Researcher: How does a helix cover a sheet of mostly greasy side chains while also satisfying the polar and charged groups around its rim? That is the problem posed by this bacterial MPN domain-containing protein, and the starting binder is a 77-residue miniprotein.

Target: MGLKKEHFLVIQLNTKNHILKVETVSIGSLNASIVHPREVFKDAVKNSAASIILGYNHTSGDPHPSREDCQVTERIVKGGILLGIDVIDHVIIGKGNYFSFKEEGMI

Starting binder: DKNKVKKLMDEYEDKFEEVLKKNEKKLDDEQKFIIAIYKIIFARLLRKSVEDGEEDVEEIAEQIANSIENLEELLKQ

Folding the sequences together gives this model.
Amino acid sequence: MGLKKEHFLVIQLNTKNHILKVETVSIGSLNASIVHPREVFKDAVKNSAASIILGYNHTSGDPHPSREDCQVTERIVKGGILLGIDVIDHVIIGKGNYFSFKEEGMI
Amino acid sequence: DKNKVKKLMDEYEDKFEEVLKKNEKKLDDEQKFIIAIYKIIFARLLRKSVEDGEEDVEEIAEQIANSIENLEELLKQ
């Protein structure tokens, strides 16, 4: 993975799990003011997404979430509960490996 | 019918890698990132369908076919 900056993606899905849109919400170090439920769900609501998947990369190569990654994820999941748009997973890509919040039981 | 689902999941992996290898040289790093997430997530969604008792093999095969078609569409950008 050759990305030089961290990218935060929102993948919007319909009820059949077809991709409606992939949106890059943020490029650069994770910023909770930019990666916020308001921005994450804005287009998902507009496009009537049934669910979303969050994607993120760590340029360090270590996919394990930071405390901030966990806090941002928790806020977004709570926003999804309120809006009825399920957050299926959050996947962080490292170098040759990944971390899945769902797989690890964190969401 | 776990054996049929496992065979479909193996076929998905093979088809995904075939499409990725065919297009490898024209993909930029952001596209590779999106595709990596795509593969991981759709494998999980298929497993979740089995775990939730949605074991209709025909429907799972359709989801796999649709996910490969979506992958190819993403690569047209």

Modeller: Every structure and effect here comes from prediction, with no binding measurements behind it. The binder's second helix lies across the target's strands. Its F33, I37, I40 and I41 cover hydrophobic residues, including the target's L9, I11, I53, V91 and I93. At the rim, binder E30 hydrogen-bonds to target T24, and binder R44 forms salt bridges with target D89 and E103.

Researcher: Would the K32→E/I40→L variant be a stronger or a weaker candidate for binding?

Modeller: Weaker, the prediction suggests. Binder I40 rests on target V91 and Y98, whereas leucine keeps only Y98, so branching close to the backbone may fit better here. Position 32 loses just a faint touch on target M1.

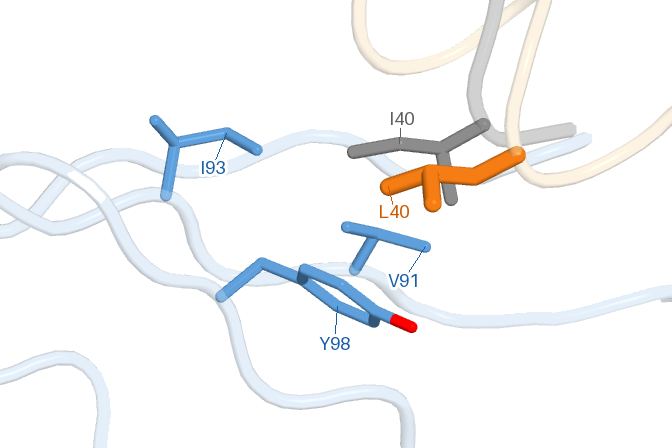
I40→L beside target V91, I93 and Y98, with the old side chain gray, the new one orange and target residues blue. Each close-up shows one of several predicted models, with close polar atoms joined by dashes; the discussion ignores those that don't recur across predictions.

Researcher: Is binding diminished in the K32→R/I37→Q/I41→A variant?

Modeller: Yes, it is predicted to be. The pose shifts, and Q37 hydrogen-bonds to the backbone of target H7 and G55 but leaves I11. A41 is too short to replace isoleucine against target I53, D89 and V91, and R32 makes no lasting contact. The new hydrogen bonds probably cannot repay the lost hydrophobic packing.

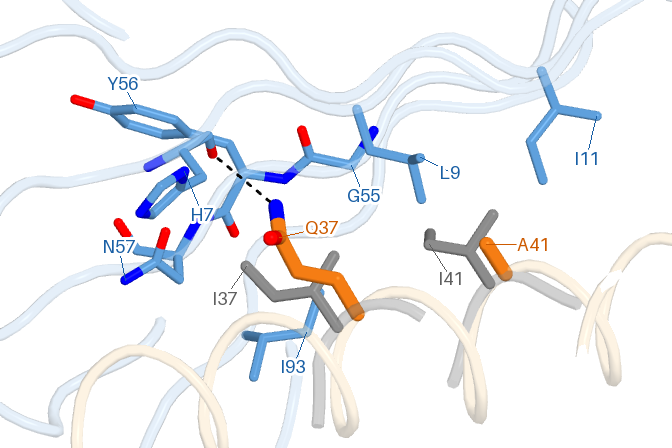
I37→Q/I41→A near target H7, L9, I11, G55 and I93, with the old binder laid onto the new pose.

Researcher: Verdict on Y38→F/I41→K/F42→H?

Modeller: Detrimental, as modelled. F38 keeps target I19 and adds I11, but K41 holds only I53, and H42 lets go of N17. Lysine forms no salt bridge with nearby target D89, so its charge may sit uncompensated in greasy surroundings.

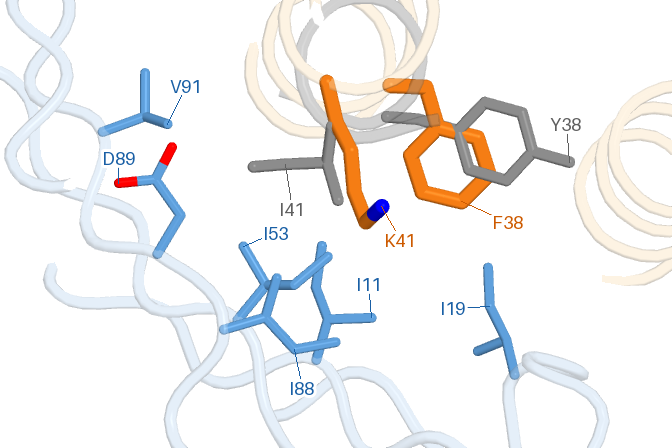
I41→K and Y38→F with target I11, I19, I53, D89 and V91.

Researcher: Would K32→L/L45→F/L74→F leave the binder binding any differently from the current lead, still the starting design?

Modeller: Essentially no differently, by prediction. F74, on the third helix, gains target I19, K21 and V22. However, L32 and F45 have no stable contacts, and binder I40 slips off target V91. Gains and losses may cancel.

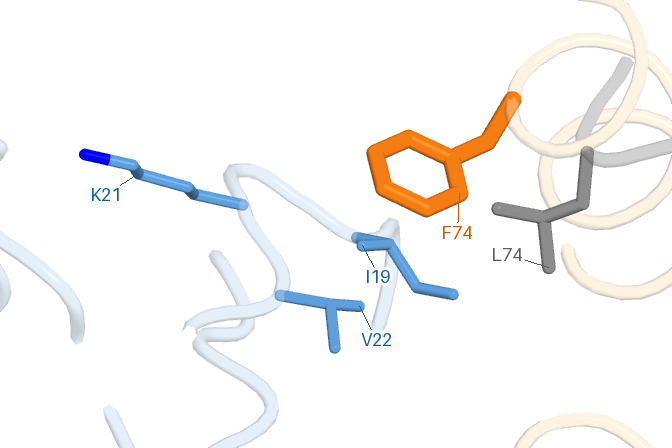
L74→F with target I19, K21 and V22.

Researcher: Is I37→M/I41→H a stronger or a weaker candidate?

Modeller: Weaker, in the model. M37 retains target I11, G55 and I93 and adds V91. H41 keeps I53 but trades D89 and V91 for I88. The polar ring is the likelier liability, though the swaps are not separated.

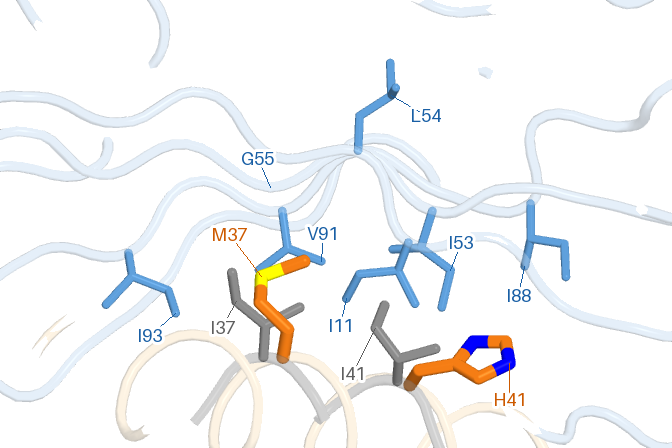
I37→M/I41→H among target I11, I53, G55, I88, V91 and I93.

Researcher: Does I40→S/L45→I diminish binding?

Modeller: Yes, predicted binding falls. Small, polar S40 only grazes target V91 and Y98, presumably leaving them poorly covered. I45 gives up target N17 for a slight touch on I88, and binder I37 loses target I11.

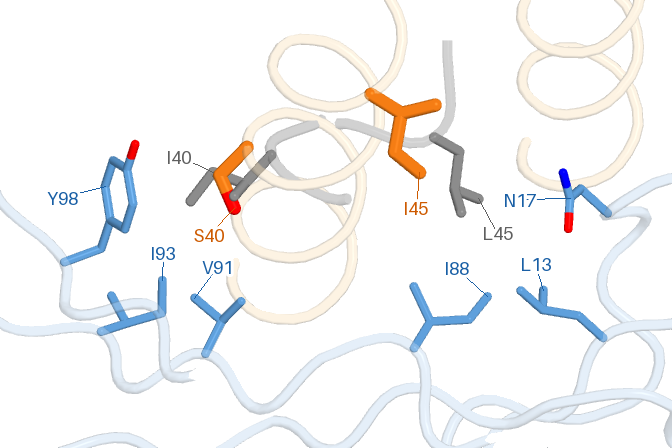
I40→S/L45→I near target N17, I88, V91 and Y98.

Researcher: Your verdict on F33→V/R44→N?

Modeller: Computed to be detrimental. Binder F33 spans target M1, L3, H7, L9, Y56, N57 and I93, while valine reaches only L3 and L9. N44 hydrogen-bonds to target E103 but loses arginine's salt bridges and its bond to S100. Either loss of reach could matter.

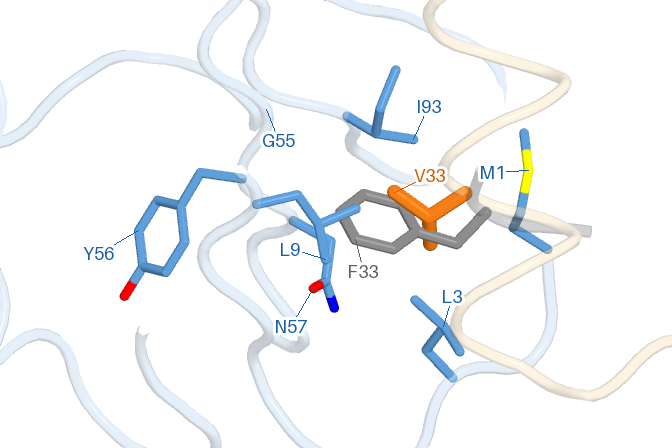
F33→V facing target M1, L3, L9, Y56, N57 and I93.

Researcher: Would E13→A/F33→M bind any differently from the current lead?

Modeller: Yes, more strongly in the prediction, and it becomes the current lead. M33 keeps target L9, Y56, N57 and I93, releasing M1, L3 and H7, while binder E30 gains a hydrogen bond to H7. A flexible chain may let the helix settle better than a rigid ring does. Position 13 makes no steady target contact, but alanine favors helices and could contribute.

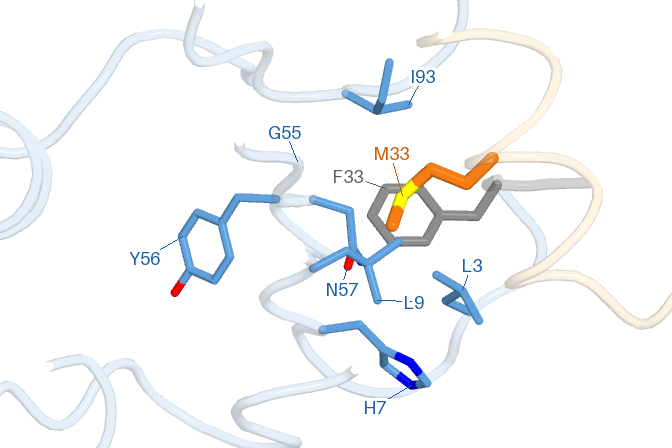
F33→M with target L3, H7, L9, Y56, N57 and I93.

Researcher: Would A36→T/N66→D be stronger or weaker?

Modeller: Neither; it is predicted to be equivalent, so the current lead stays. T36 picks up target M1, and D66 brushes H18 just as asparagine does. Binder R44 loses its salt bridge to target E103, which hints that this pairing is dispensable.

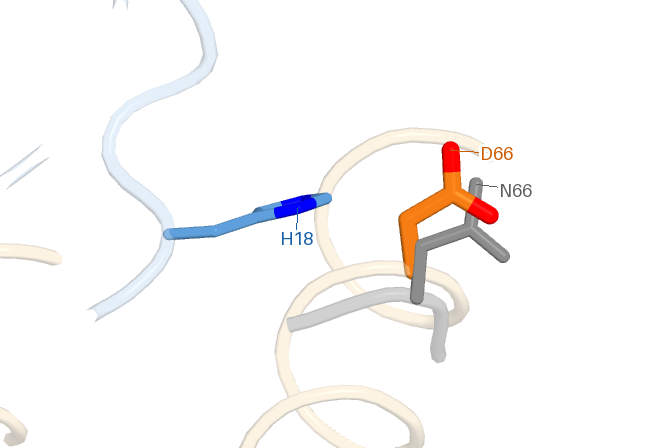
N66→D beside target H18.

Researcher: Is binding diminished with E30→L/I41→V/L74→R?

Modeller: Yes, according to the model. L30 lies against target H7 and L9 but cannot make glutamate's hydrogen bonds. V41 holds only target I53, and binder R44 loses its bond to S100. R74 gains a hydrogen bond to the backbone of target I19, apparently too little compensation.

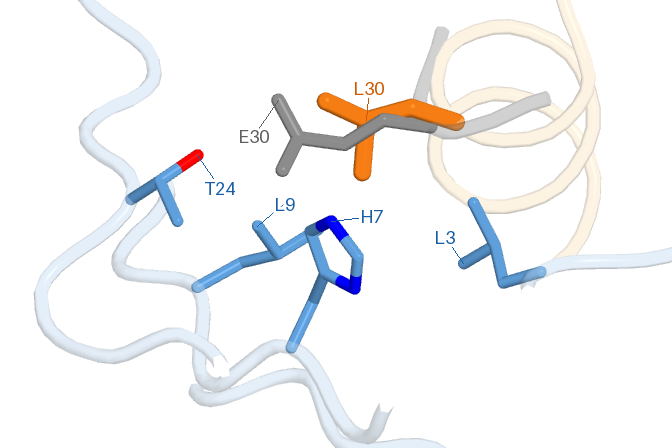
E30→L near target L3, H7, L9 and T24.

Researcher: Verdict on D29→F/N66→T/N70→Y?

Modeller: Strongly detrimental, by prediction. T66 settles on target H18, but Y70 loses asparagine's hydrogen bond to the I19 backbone. F29 reaches target H7 and N57, while binder E30, M33 and I34 each lose a contact. The added bulk may pry the main helix from its seat.

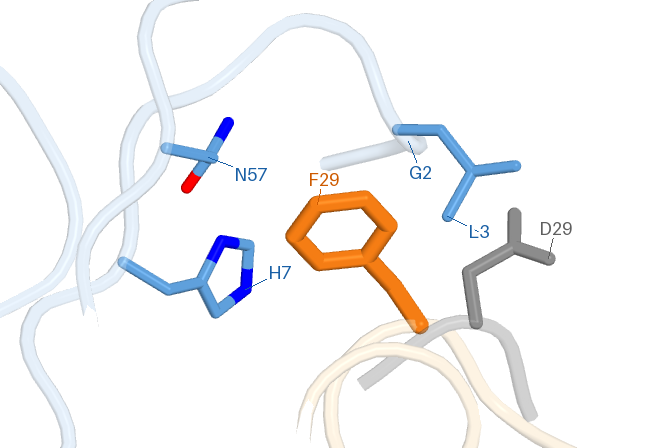
D29→F with target G2, L3, H7 and N57.

Researcher: Would E30→G/Y38→H/I41→L change binding relative to the current lead?

Modeller: Yes, it is expected to bind far more weakly. G30 has no side chain for hydrogen bonds to target H7 and T24, and glycine tends to loosen helices. H38 keeps target I19 but loses tyrosine's contact with L13 and its bond to the N17 backbone. L41 retains only I53. The damage is probably shared.

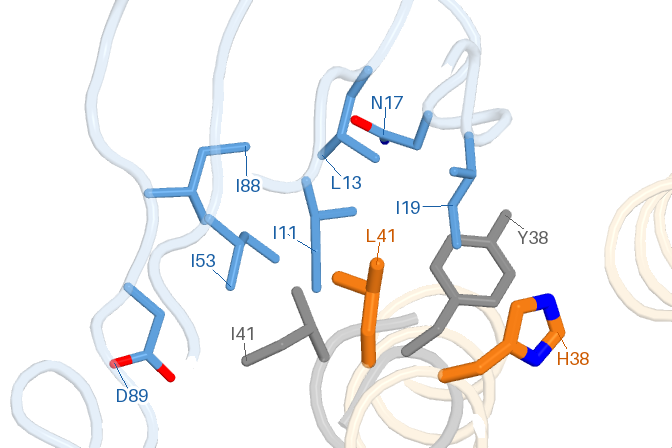
I41→L and Y38→H with target L13, N17, I19, I53 and D89.

Researcher: Is I41→V/F42→M/L74→Y a stronger or a weaker candidate?

Modeller: Stronger, the model suggests, and all these swaps enter the current lead. Y74 keeps target I19, adds V22 and hydrogen-bonds to the V22 backbone, plausibly anchoring the third helix. M42 preserves the contact with target N17, and V41 holds I53 and D89. Valine also appears in an earlier, weaker variant, so it may simply be tolerated.

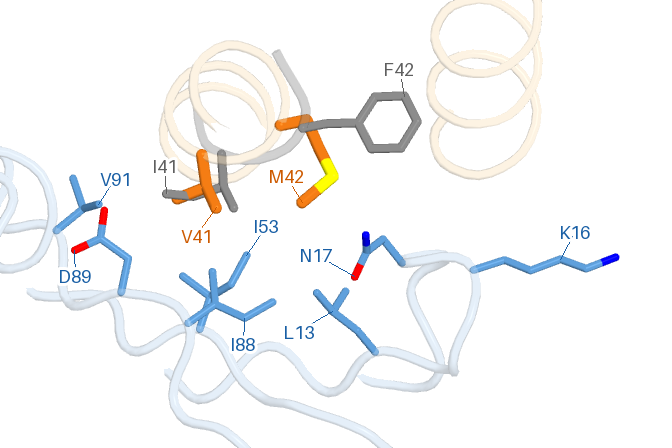
I41→V/F42→M near target N17, I53, D89 and V91.

Researcher: Is binding diminished in E30→D/M33→W/L45→A?

Modeller: Yes, greatly, in the prediction. The shorter D30 loses the hydrogen bonds to target H7 and T24, and A45 no longer reaches I88. W33 touches more of the target, yet binder I37 comes off G55 and Y74 loses its backbone bond. The large ring may be wedging the surfaces apart.

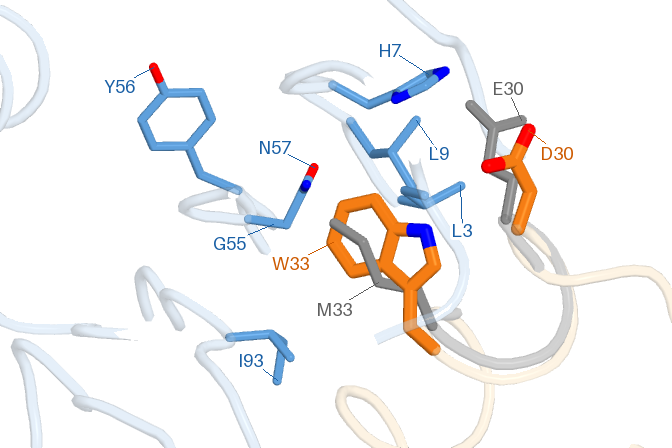
M33→W/E30→D among target L3, H7, L9, G55, Y56 and I93.

Researcher: And the verdict on Q31→T/A65→E/N66→D?

Modeller: Neutral, as computed, so none is kept. Positions 31 and 65 have no lasting target contact before or after. D66 gains a hydrogen bond to target H18 while binder Y74 loses its bond to V22, perhaps an even trade.

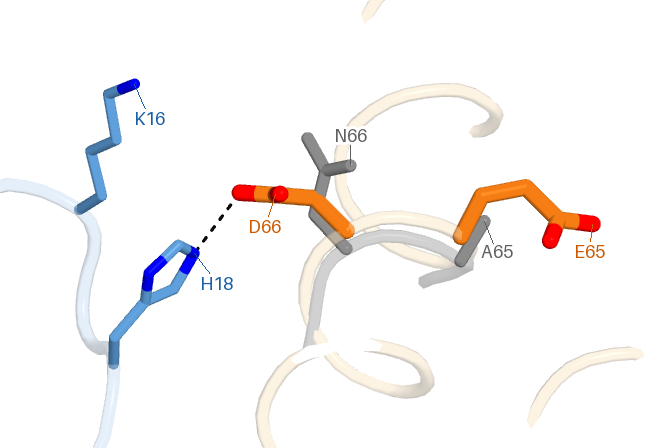
N66→D and A65→E near target K16 and H18.

Researcher: Would D29→G/I37→V bind any differently?

Modeller: Essentially no differently, the model says, and the current lead stands. V37 loses target G55 but still covers I11, V91 and I93, which seems sufficient. G29 gives up aspartate's packing on target G2 and L3, only skimming M1 and L3.

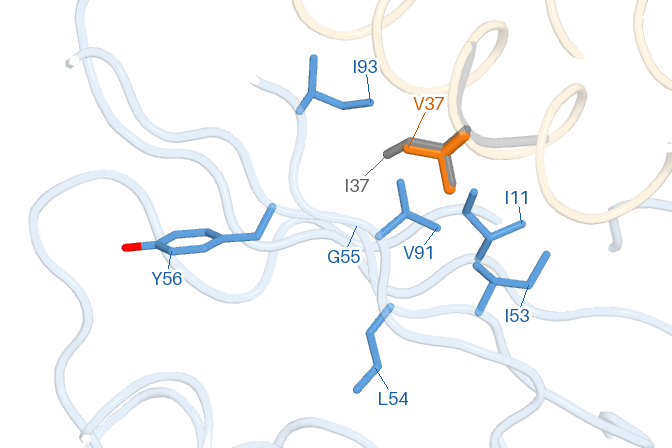
I37→V with target I11, G55, V91 and I93.

Researcher: Would D29→G/E30→V/S67→K be a stronger or a weaker candidate?

Modeller: Stronger, by prediction, and it becomes the current lead. V30 exchanges the hydrogen bonds to target H7 and T24 for packing on H7, and keeps L9. G29 again skims target M1 and L3, and K67 lightly touches K16, N17 and H18. The contacts do not clearly explain the gain. Removing acidic groups might ease the cost of shedding water, but no swap is isolated.

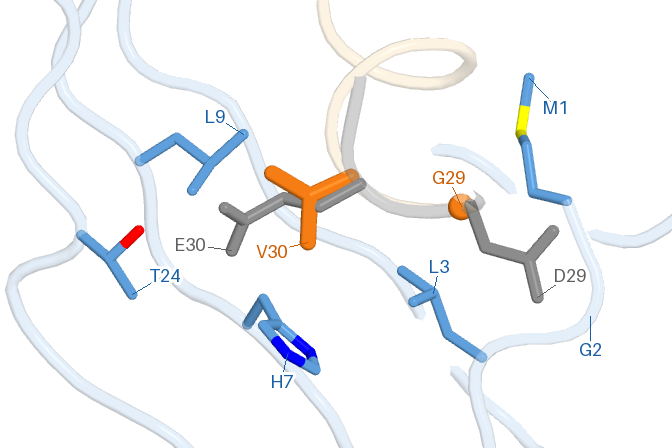
E30→V/D29→G near target M1, G2, L3, H7, L9 and T24.

Researcher: Which design is best overall?

Modeller: That one, predicted to bind far better than the start, with a confidently modelled interface. It carries E13→A, D29→G, E30→V, F33→M, I41→V, F42→M, S67→K and L74→Y.

Final binder: DKNKVKKLMDEYADKFEEVLKKNEKKLDGVQKMIIAIYKIVMARLLRKSVEDGEEDVEEIAEQIANKIENLEEYLKQ

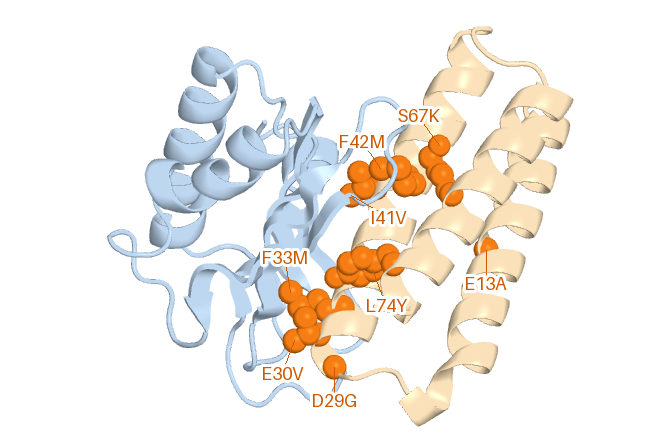
The whole final complex, with the target pale blue, the binder pale orange and side chains that differ from the start as orange spheres.

Researcher: So what does this target want from a binder?

Modeller: The predictions favor a helix with medium-sized hydrophobic side chains along the sheet. That means methionine at binder 33 against target L9, Y56 and I93, isoleucine or valine at 37 over I11, V91 and I93, isoleucine at 40 on Y98, and valine or isoleucine at 41 on I53. Binder 30 can use valine against target H7 and L9, so its hydrogen bonds appear optional.

At the rim, the favored designs keep binder R44 paired with target D89 and S100, Y38 bonded to the N17 backbone, and N70 bonded to the I19 backbone. Tyrosine at binder 74 extends the cover over target I19 and V22.

Since the swaps come in groups, the warnings are inferences. Avoid polar residues at binder 37, 40 and 41, very large rings at 29 and 33, and shortening 38 or 44. In these predictions, extra contacts alone do not guarantee a better design.